# Designing a minibinder against an EVE domain-containing protein

A methionine in a target loop sits at the centre of this site, among side chains from every helix of the starting binder. The target is an EVE domain-containing protein from Micrococcales, and the binder is a 76-residue miniprotein. All structures and outcomes here are computed, and none has been checked by experiment.

Target sequence: MSEDVHWFLPINPAAHAEHMPADWRTREDATEVWQAIGRSQPIDRWCLRTGFRTMKAGDVIWAYLSKRQELCAVGRVRRTAFEVDGVEVDPAEVRGDNEGGWYVYVDWDESRTAELCRCPIPRAVFGQVPMSVGRVGEALKAVLSRGLSSWPTKPQFCSG

Starting binder: GTYTKKDYLEAVKELGYFSDNEQFDDIMKDLLKEMFGLKKKDYEISGDILIIPEELNEKAFEAFLYYAENEEYPPQ

Computed backbone of the complex, before any changes:
């Protein structure tokens, strides 16, 4: 079994709708959806309301597209940082309760993400996901790890 | 409040999502801060305990479920 810790990062494409192709909810290929998200914000930097205490550089992270209910990207955590106005600071030095927040920087695997976008893994394959950034359980990690080794193009639409 | 932490976790599970106690605590604290301006002294969230001002009971529950589906809090 993989020693890596795996995370889900839920992303709502509707939050980036002004950049989306009109049929973003229903098109099978998620490539343009993923690219539109990257035009809306830096594709590698994401707010962490959860998971920040234990997430570490090198952990595997999967982008789960809510509304489409599928995984479309995979990468590794580059680092996490606590930031105030985009500047990394020591959270112990912050004076107010409501100042700043945690972020993750992700090194997306470009090749695997391109393949995954073309044939995303639907939720029906892996079941429940955490409602916010959260760890992938060991049983599901095993399922997803098999997918990494033999990531299918969908047999009916994608040639091998 | 009227809704327990278990009630929240069961409700999001029915929507097809999972949350554990740590994730619940982190989201709920952020939600209470961002939507209602509460400070740590205004509520108690620890273990199985969830105590918030009674007048926020329904709004917080609805906001939490909205967050589960949208990854953001409902518009105010």
């Amino acid at each position: 079994m993989s020693e890596d810790v795996h995370w889900f990062l839920p992303i709502n494409p509707a939050a980036h709708a002004e950049h989306m192709p009109a049929d973003w909810r229903t098109r099978e290929d998620a490539t343009e959806v993923w690219q539109a998200i990257g035009r809306s914000q830096p594709i590698d930097r994401w707010c962490l309301r959860t998971g920040f205490r234990t997430m570490k550089a090198g952990d595997v992270i999967w982008a789960y597209l809510s509304k489409r209910q599928e995984l479309c990207a995979v990468g590794r955590v580059r680092r996490t940082a606590f930031e105030v106005d985009g500047v990394e600071v020591d959270p112990a030095e912050v004076r107010g309760d409501n100042e700043g927040g945690w972020y993750v920087y992700v090194d997306w695997d470009e090749s695997r993400t391109a393949e995954l976008c073309r044939c995303p893994i639907p939720r029906a394959v892996f079941g429940q996901v955490p409602m916010s950034v959260g760890r992938v359980g060991e049983a599901l990690k095993a399922v997803l790890s098999r997918g990494l080794s033999s990531w299918p193009t969908k047999p009916q639409f994608c040639s091998g | 409040g009227t809704y327990t932490k278990k009630d929240y976790l069961e409700a999001v599970k029915e929507l097809g999502y999972f949350s554990d106690n740590e994730q619940f605590d982190d989201i709920m604290k952020d939600l209470l801060k961002e939507m209602f301006g509460l400070k740590k002294k205004d509520y108690e969230i620890s273990g199985d305990i969830l105590i918030i001002p009674e007048e926020l009971n329904e709004k917080a529950f609805e906001a939490f479920l909205y967050y589960a589906e949208n990854e953001e809090y409902p518009p105010q």

Every replacement is made in the binder and judged against the current lead, initially the starting design.

## Along helix 2

Problem 1. What does D26E, in helix 2, do?

Solution. It is expected to reduce affinity sharply. Asp26 lies against target Phe52 and forms a salt bridge with target Arg53. Glutamate keeps the charge and adds length, but the variant cannot be placed reliably, so the cause is unclear.

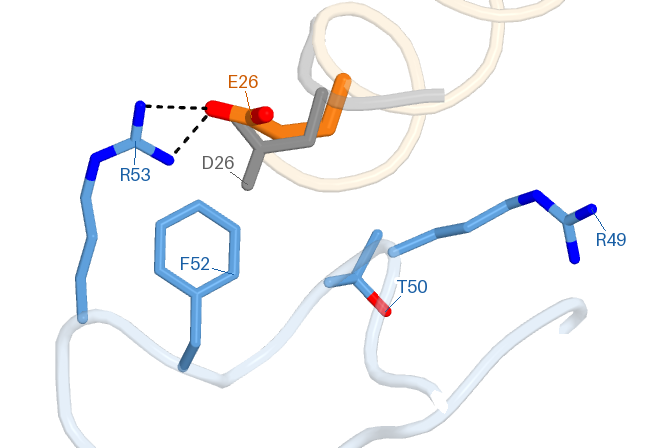
D26E near target Arg49, Thr50, Phe52 and Arg53, with the old side chain gray, the new one orange and target residues blue. In every panel, a dashed line is a polar contact in that particular model; some don't hold up in repeat predictions, and the text doesn't count them.

Problem 2. How does K33Y, further along helix 2, fare?

Solution. The variant is predicted to bind more tightly and becomes the current lead. Lys33 only grazes target Asn98, whereas Tyr33 rests against it. The ring probably offers a broader, firmer surface than flexible lysine.

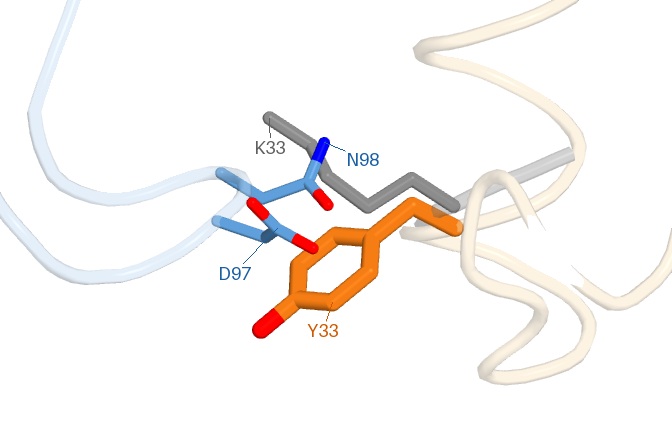
K33Y beside target Asp97 and Asn98.

Problem 3. What follows from Q23D, early in helix 2?

Solution. Much weaker binding is predicted, with no dependable pose. Gln23 contacts target Thr50 and Ser132 and hydrogen-bonds to the backbone of Ser132 and Val133. Shorter, charged aspartate may be unable to maintain those bonds.

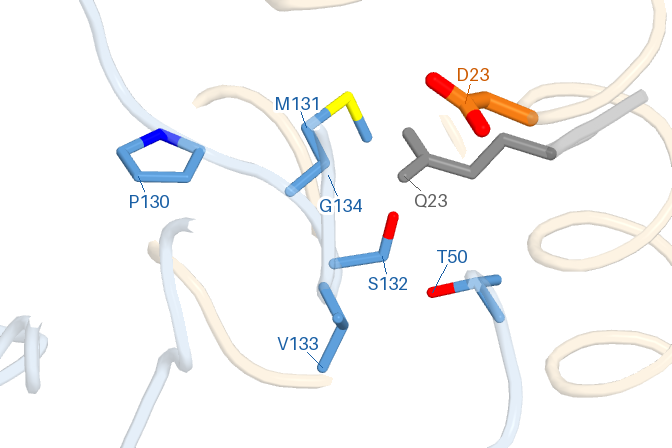
Q23D near target Thr50, Ser132 and Val133.

## Around target Met131

Problem 4. What happens with the loop replacements S19A and E71Y?

Solution. The pair is expected to enhance affinity and is carried forward. Glu71 contacts target Pro10 and Asn12 and hydrogen-bonds to Ser66. Tyr71 instead nestles among target Pro10, Tyr64, Ser66 and Met131, hydrogen-bonding to the Pro130 backbone. Ala19 touches Met131 less than serine did. The ring plausibly suits this partly nonpolar patch, though neither replacement is tested alone.

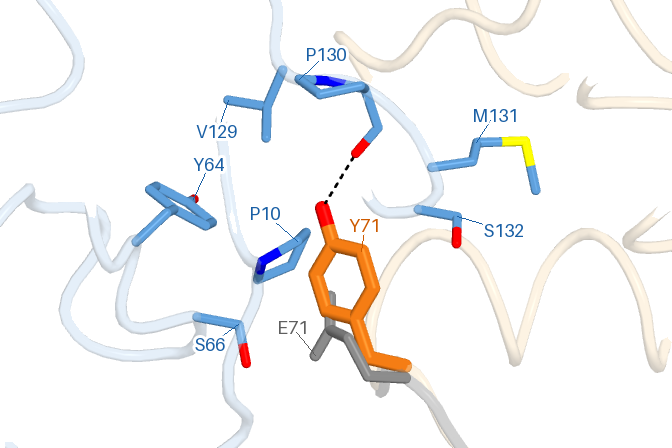
E71Y among target Pro10, Tyr64, Ser66, Pro130 and Met131.

Problem 5. How do F18M and E72K, both in loops, compare?

Solution. This variant is predicted to bind worse. Phe18 lies along target Gln128, Val129 and Pro130, with backbone hydrogen bonds to Val129 and Met131. Met18 loses those bonds and barely reaches the loop, suggesting that a ring steadies the pairing. Lys72 also gives up the faint contact of Glu72 with target Asn12 and Ala15.

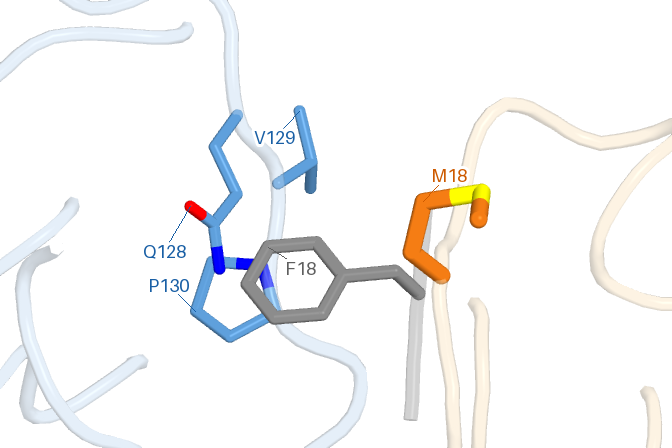
F18M beside target Gln128, Val129 and Pro130.

Problem 6. What about F64L in helix 3, with Y71G?

Solution. The combination is predicted to be strongly deleterious. Leu64 still meets target Met131, as Phe64 does, but Gly71 loses all the tyrosine's contacts. Binder Glu22 also loses its salt bridge to target Arg53. The missing Tyr71 ring is a likely contributor.

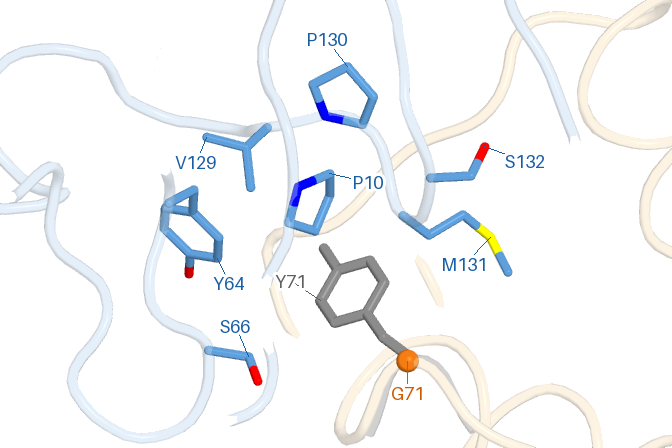
Y71G near target Pro10, Tyr64, Ser66 and Met131.

## Helices 2 and 3 and the adjoining loop

Problem 7. How does Q23D fare in the current lead?

Solution. It is again predicted to bind far more weakly. Gln23 contacts target Thr50 and bonds to the Val133 backbone, while Asp23 holds no lasting contact. The backbone bond from binder Gly16 to target Val129 also disappears, suggesting wider loosening.

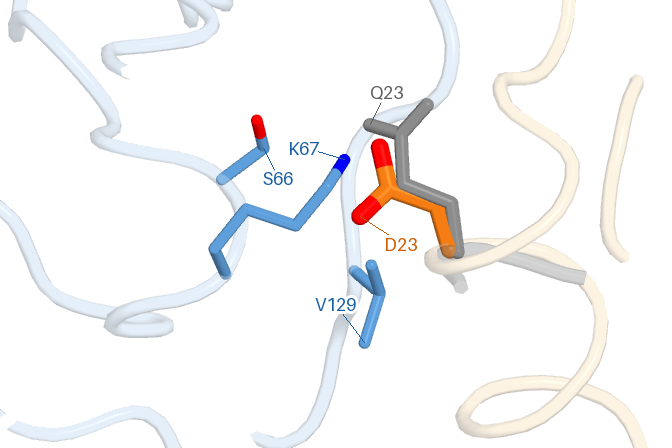
Q23D with target Ser66, Lys67 and Val129, the old binder superimposed on the new pose.

Problem 8. What results from D26E together with Y71G?

Solution. The pair is expected to reduce affinity greatly. Glu26 keeps the salt bridge to target Arg53 and adds contact with Thr50, while Gly71 leaves the patch around target Pro10 empty. Either could be responsible, since both appear in earlier unfavorable trials.

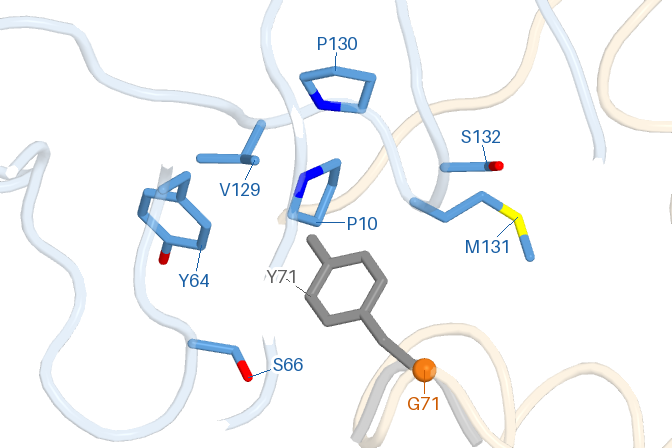
Y71G beside target Pro10, Ser66, Pro130 and Met131.

Problem 9. What do N70K, ending helix 3, and nearby Y73T do?

Solution. Far worse binding is predicted, and the placement is uncertain. Asn70 hydrogen-bonds to target Lys67 and, through its backbone, to Asn12; Tyr73 only brushes target Arg49. A lysine facing Lys67 might be repelled, but the two effects cannot be separated.

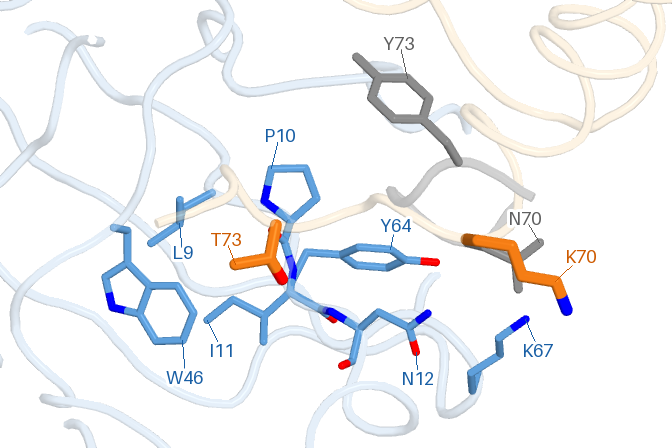
N70K and Y73T near target Pro10, Asn12 and Lys67, superimposed on the earlier pose.

Problem 10. How do D30Q and Y33F, in helix 2, perform?

Solution. They are predicted to be neutral, so the current lead stays. Gln30 trades the aspartate's salt bridge with target Arg49 for a hydrogen bond and packing. Phe33 meets target Asn98 as tyrosine does. Neither the charge nor the hydroxyl appears essential.

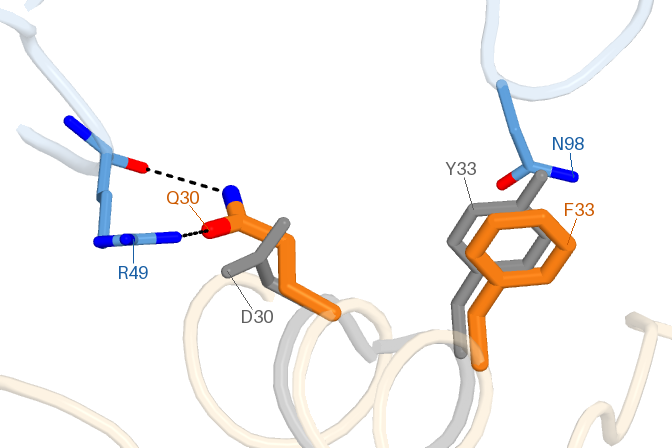
D30Q and Y33F with target Arg49 and Asn98.

Problem 11. What is the effect of A68H, in helix 3, plus Y71Q?

Solution. The variant is predicted to bind much more weakly and finds no trustworthy pose. Ala68 sits against target Met131, where histidine may be too bulky. Glutamine also lacks the ring that Tyr71 sets between target Pro10 and Met131.

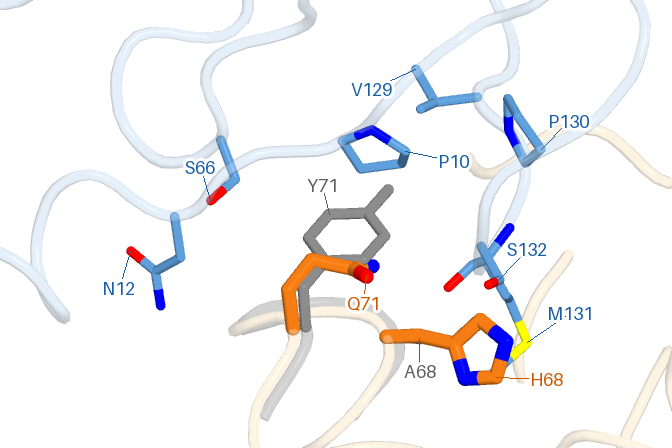
A68H and Y71Q near target Pro10, Ser66 and Met131, superimposed on the earlier pose.

## Helix 1 and the binder's loops

Problem 12. What happens when F18Y accompanies Q23D?

Solution. This variant is predicted to bind better and becomes the current lead. Tyr18 keeps the phenylalanine's contacts and adds a hydrogen bond to the backbone of target Arg135. Asp23 touches target Thr50 but loses the Val133 bond. Because Q23D alone is unfavorable in the same background, the new hydroxyl probably makes the difference.

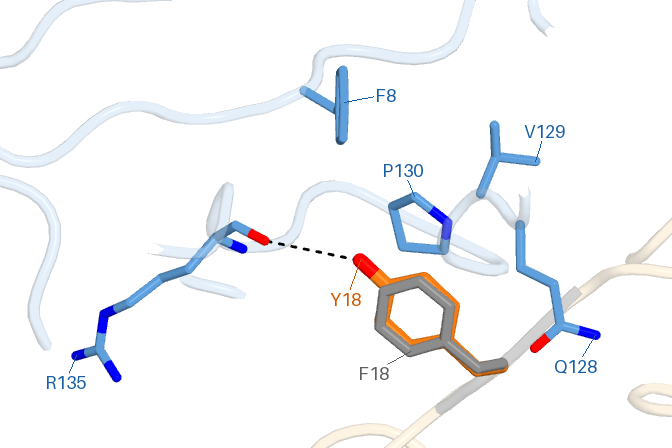
F18Y among target Phe8, Val129, Pro130 and Arg135.

Problem 13. How do K13N, in helix 1, and Y71V fare?

Solution. Affinity is expected to stay about the same, and neither is kept. Asn13 preserves the lysine's hydrogen bond to target Gln128, which uses the binder's backbone. Val71 retains only the Pro10 contact, while binder Tyr67 gains a bond to target Ser132. A smaller nonpolar residue apparently suffices at 71 in this setting.

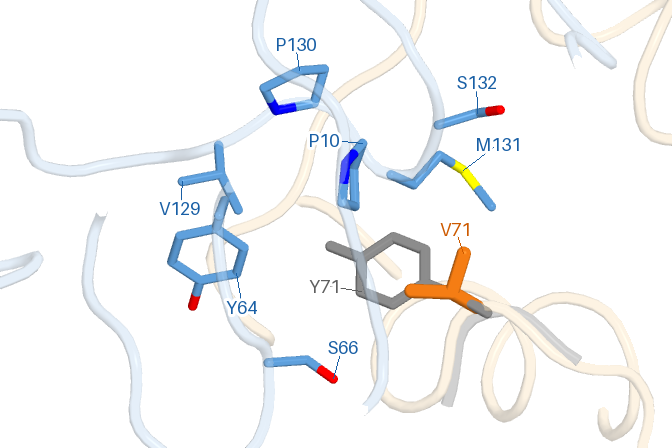
Y71V near target Pro10, Ser66 and Met131.

Problem 14. What comes of V12L, in helix 1, with Y73W?

Solution. They are predicted to be highly deleterious, leaving the binding mode unresolved. Val12 rests on target Met131, and Tyr73 skims target Arg49. Both replacements add bulk, so crowding is possible, though unproven.

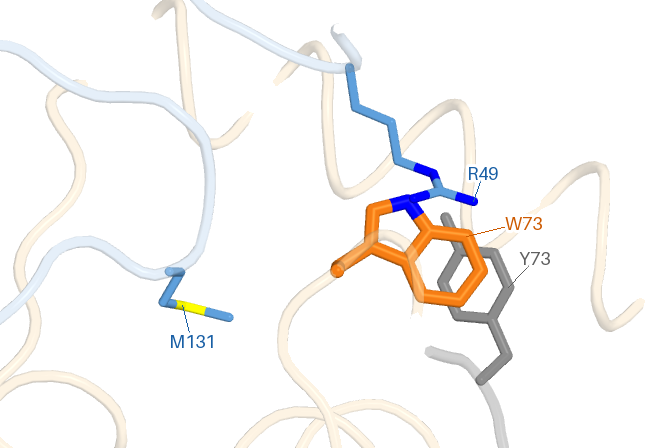
Y73W near target Arg49 and Met131, superimposed on the earlier pose.

Problem 15. What do Y17S and Y18F do in the loop after helix 1?

Solution. A large drop in affinity is expected. Tyr17 leans on target Val129, and Tyr18 grips the same loop. The binder shifts, and neither new residue holds contact. Phe18 engages this loop in earlier leads, so losing the Tyr17 ring may matter, as may losing the Tyr18 hydroxyl while Asp23 is present.

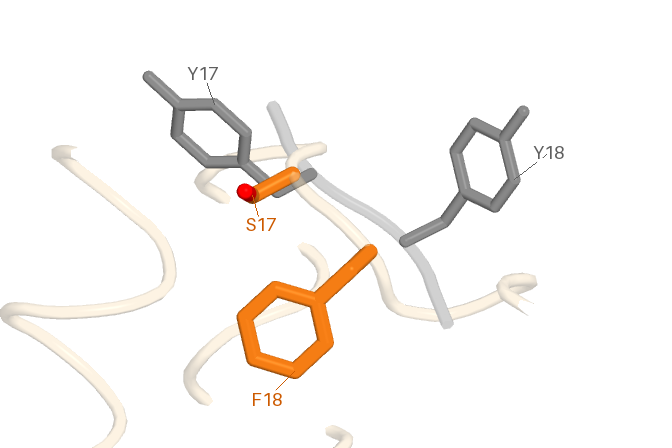
Y17S and Y18F, with the old binder superimposed on the new pose.

## The helical faces toward Arg53 and Met131

Problem 16. How does E22I, in helix 2, fare with F64G?

Solution. Binding is predicted to be far weaker, with no credible pose. Isoleucine cannot reproduce the salt bridge from Glu22 to target Arg53. Glycine removes the Phe64 ring from target Met131 and may also destabilize helix 3.

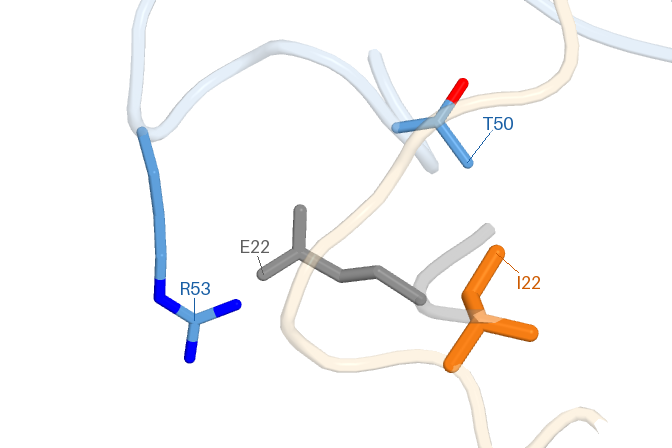
E22I beside target Thr50 and Arg53.

Problem 17. What does A68N do on its own?

Solution. It is expected to reduce affinity severely, and the complex is poorly defined. Alanine's methyl group sits against target Met131. A larger, polar amide probably fits badly in that close, greasy space.

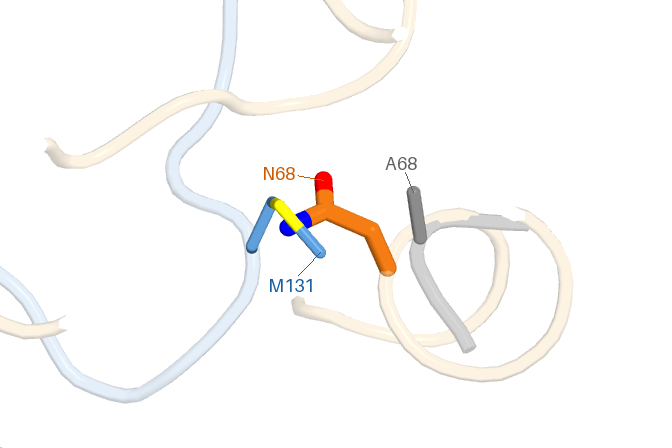
A68N beside target Met131, superimposed on the earlier pose.

Problem 18. What follows from D26M with Y33F?

Solution. The variant is predicted to bind much worse. Met26 loses the aspartate's contacts with target Phe52 and Arg53 and only grazes Arg49. The binder moves, and Phe33 leaves target Asn98. Since Y33F is tolerated in trial 10, losing Asp26 is the likelier cause.

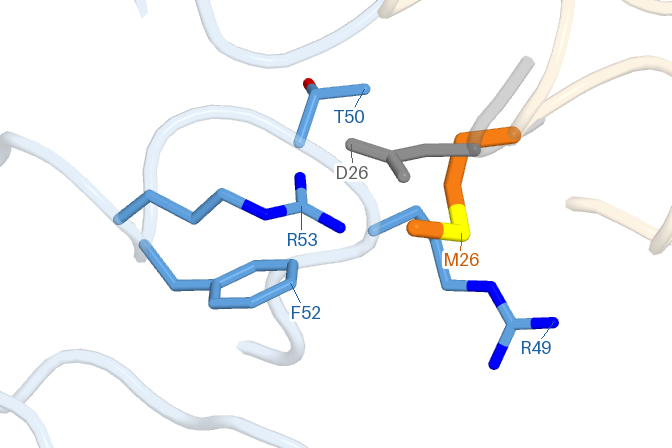
D26M near target Arg49, Phe52 and Arg53.

Problem 19. What about D23Q with A68M?

Solution. The pair is predicted to be very deleterious and cannot be positioned with confidence. In the current lead, Asp23 touches target Thr50 and Ala68 touches target Met131. Glutamine serves at 23 in earlier leads, which points toward crowding by Met68.

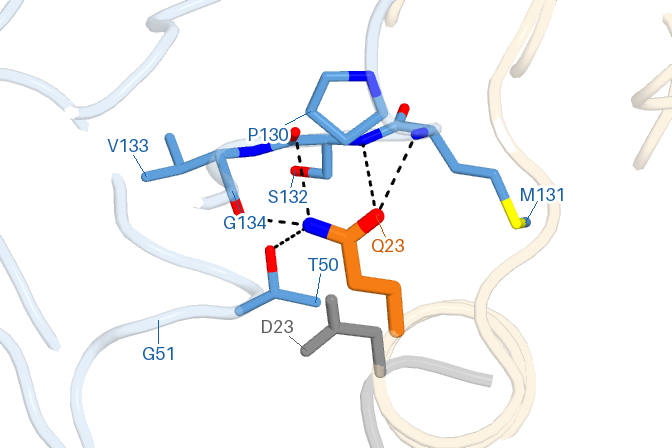
D23Q near target Thr50, Ser132 and Val133.

## The whole interface

The best design comes from trial 12 and carries F18Y, S19A, Q23D, K33Y and E71Y. It has a confidently modelled interface and is predicted to bind far better than the start.

Final binder: GTYTKKDYLEAVKELGYYADNEDFDDIMKDLLYEMFGLKKKDYEISGDILIIPEELNEKAFEAFLYYAENYEYPPQ

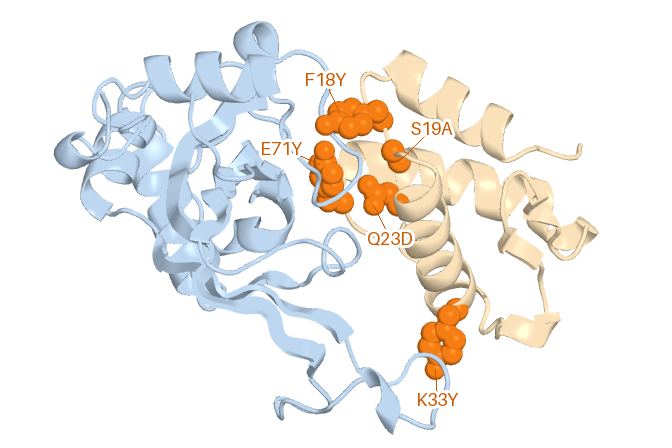
The final complex, with the target pale blue, the binder pale orange and side chains changed from the start as orange spheres.

The predictions favor a close nonpolar fit around target Met131, supplied by binder Val12, Ala19, Ile27, Phe64, Tyr67, Ala68 and Tyr71. Position 68 is best kept small, as every larger residue tried there belongs to a much poorer variant. Position 71 suits tyrosine and can accept valine, while variants with glycine or glutamine fare badly.

Along the target's Gln128 to Met131 loop, the predictions favor backbone pairing supported by rings at binder 17 and 18, with Tyr18 reaching the Arg135 backbone. Facing target Arg53, they favor Glu22 and specifically the short Asp26. Position 30 can meet target Arg49 with an acid or an amide, a ring at 33 suits target Asn98, and Asn70 supplies a polar partner for target Lys67.

The modelled outcomes argue against stripping these rings or the acids facing Arg53, adding bulk beside Met131, or using Asp23 without Tyr18.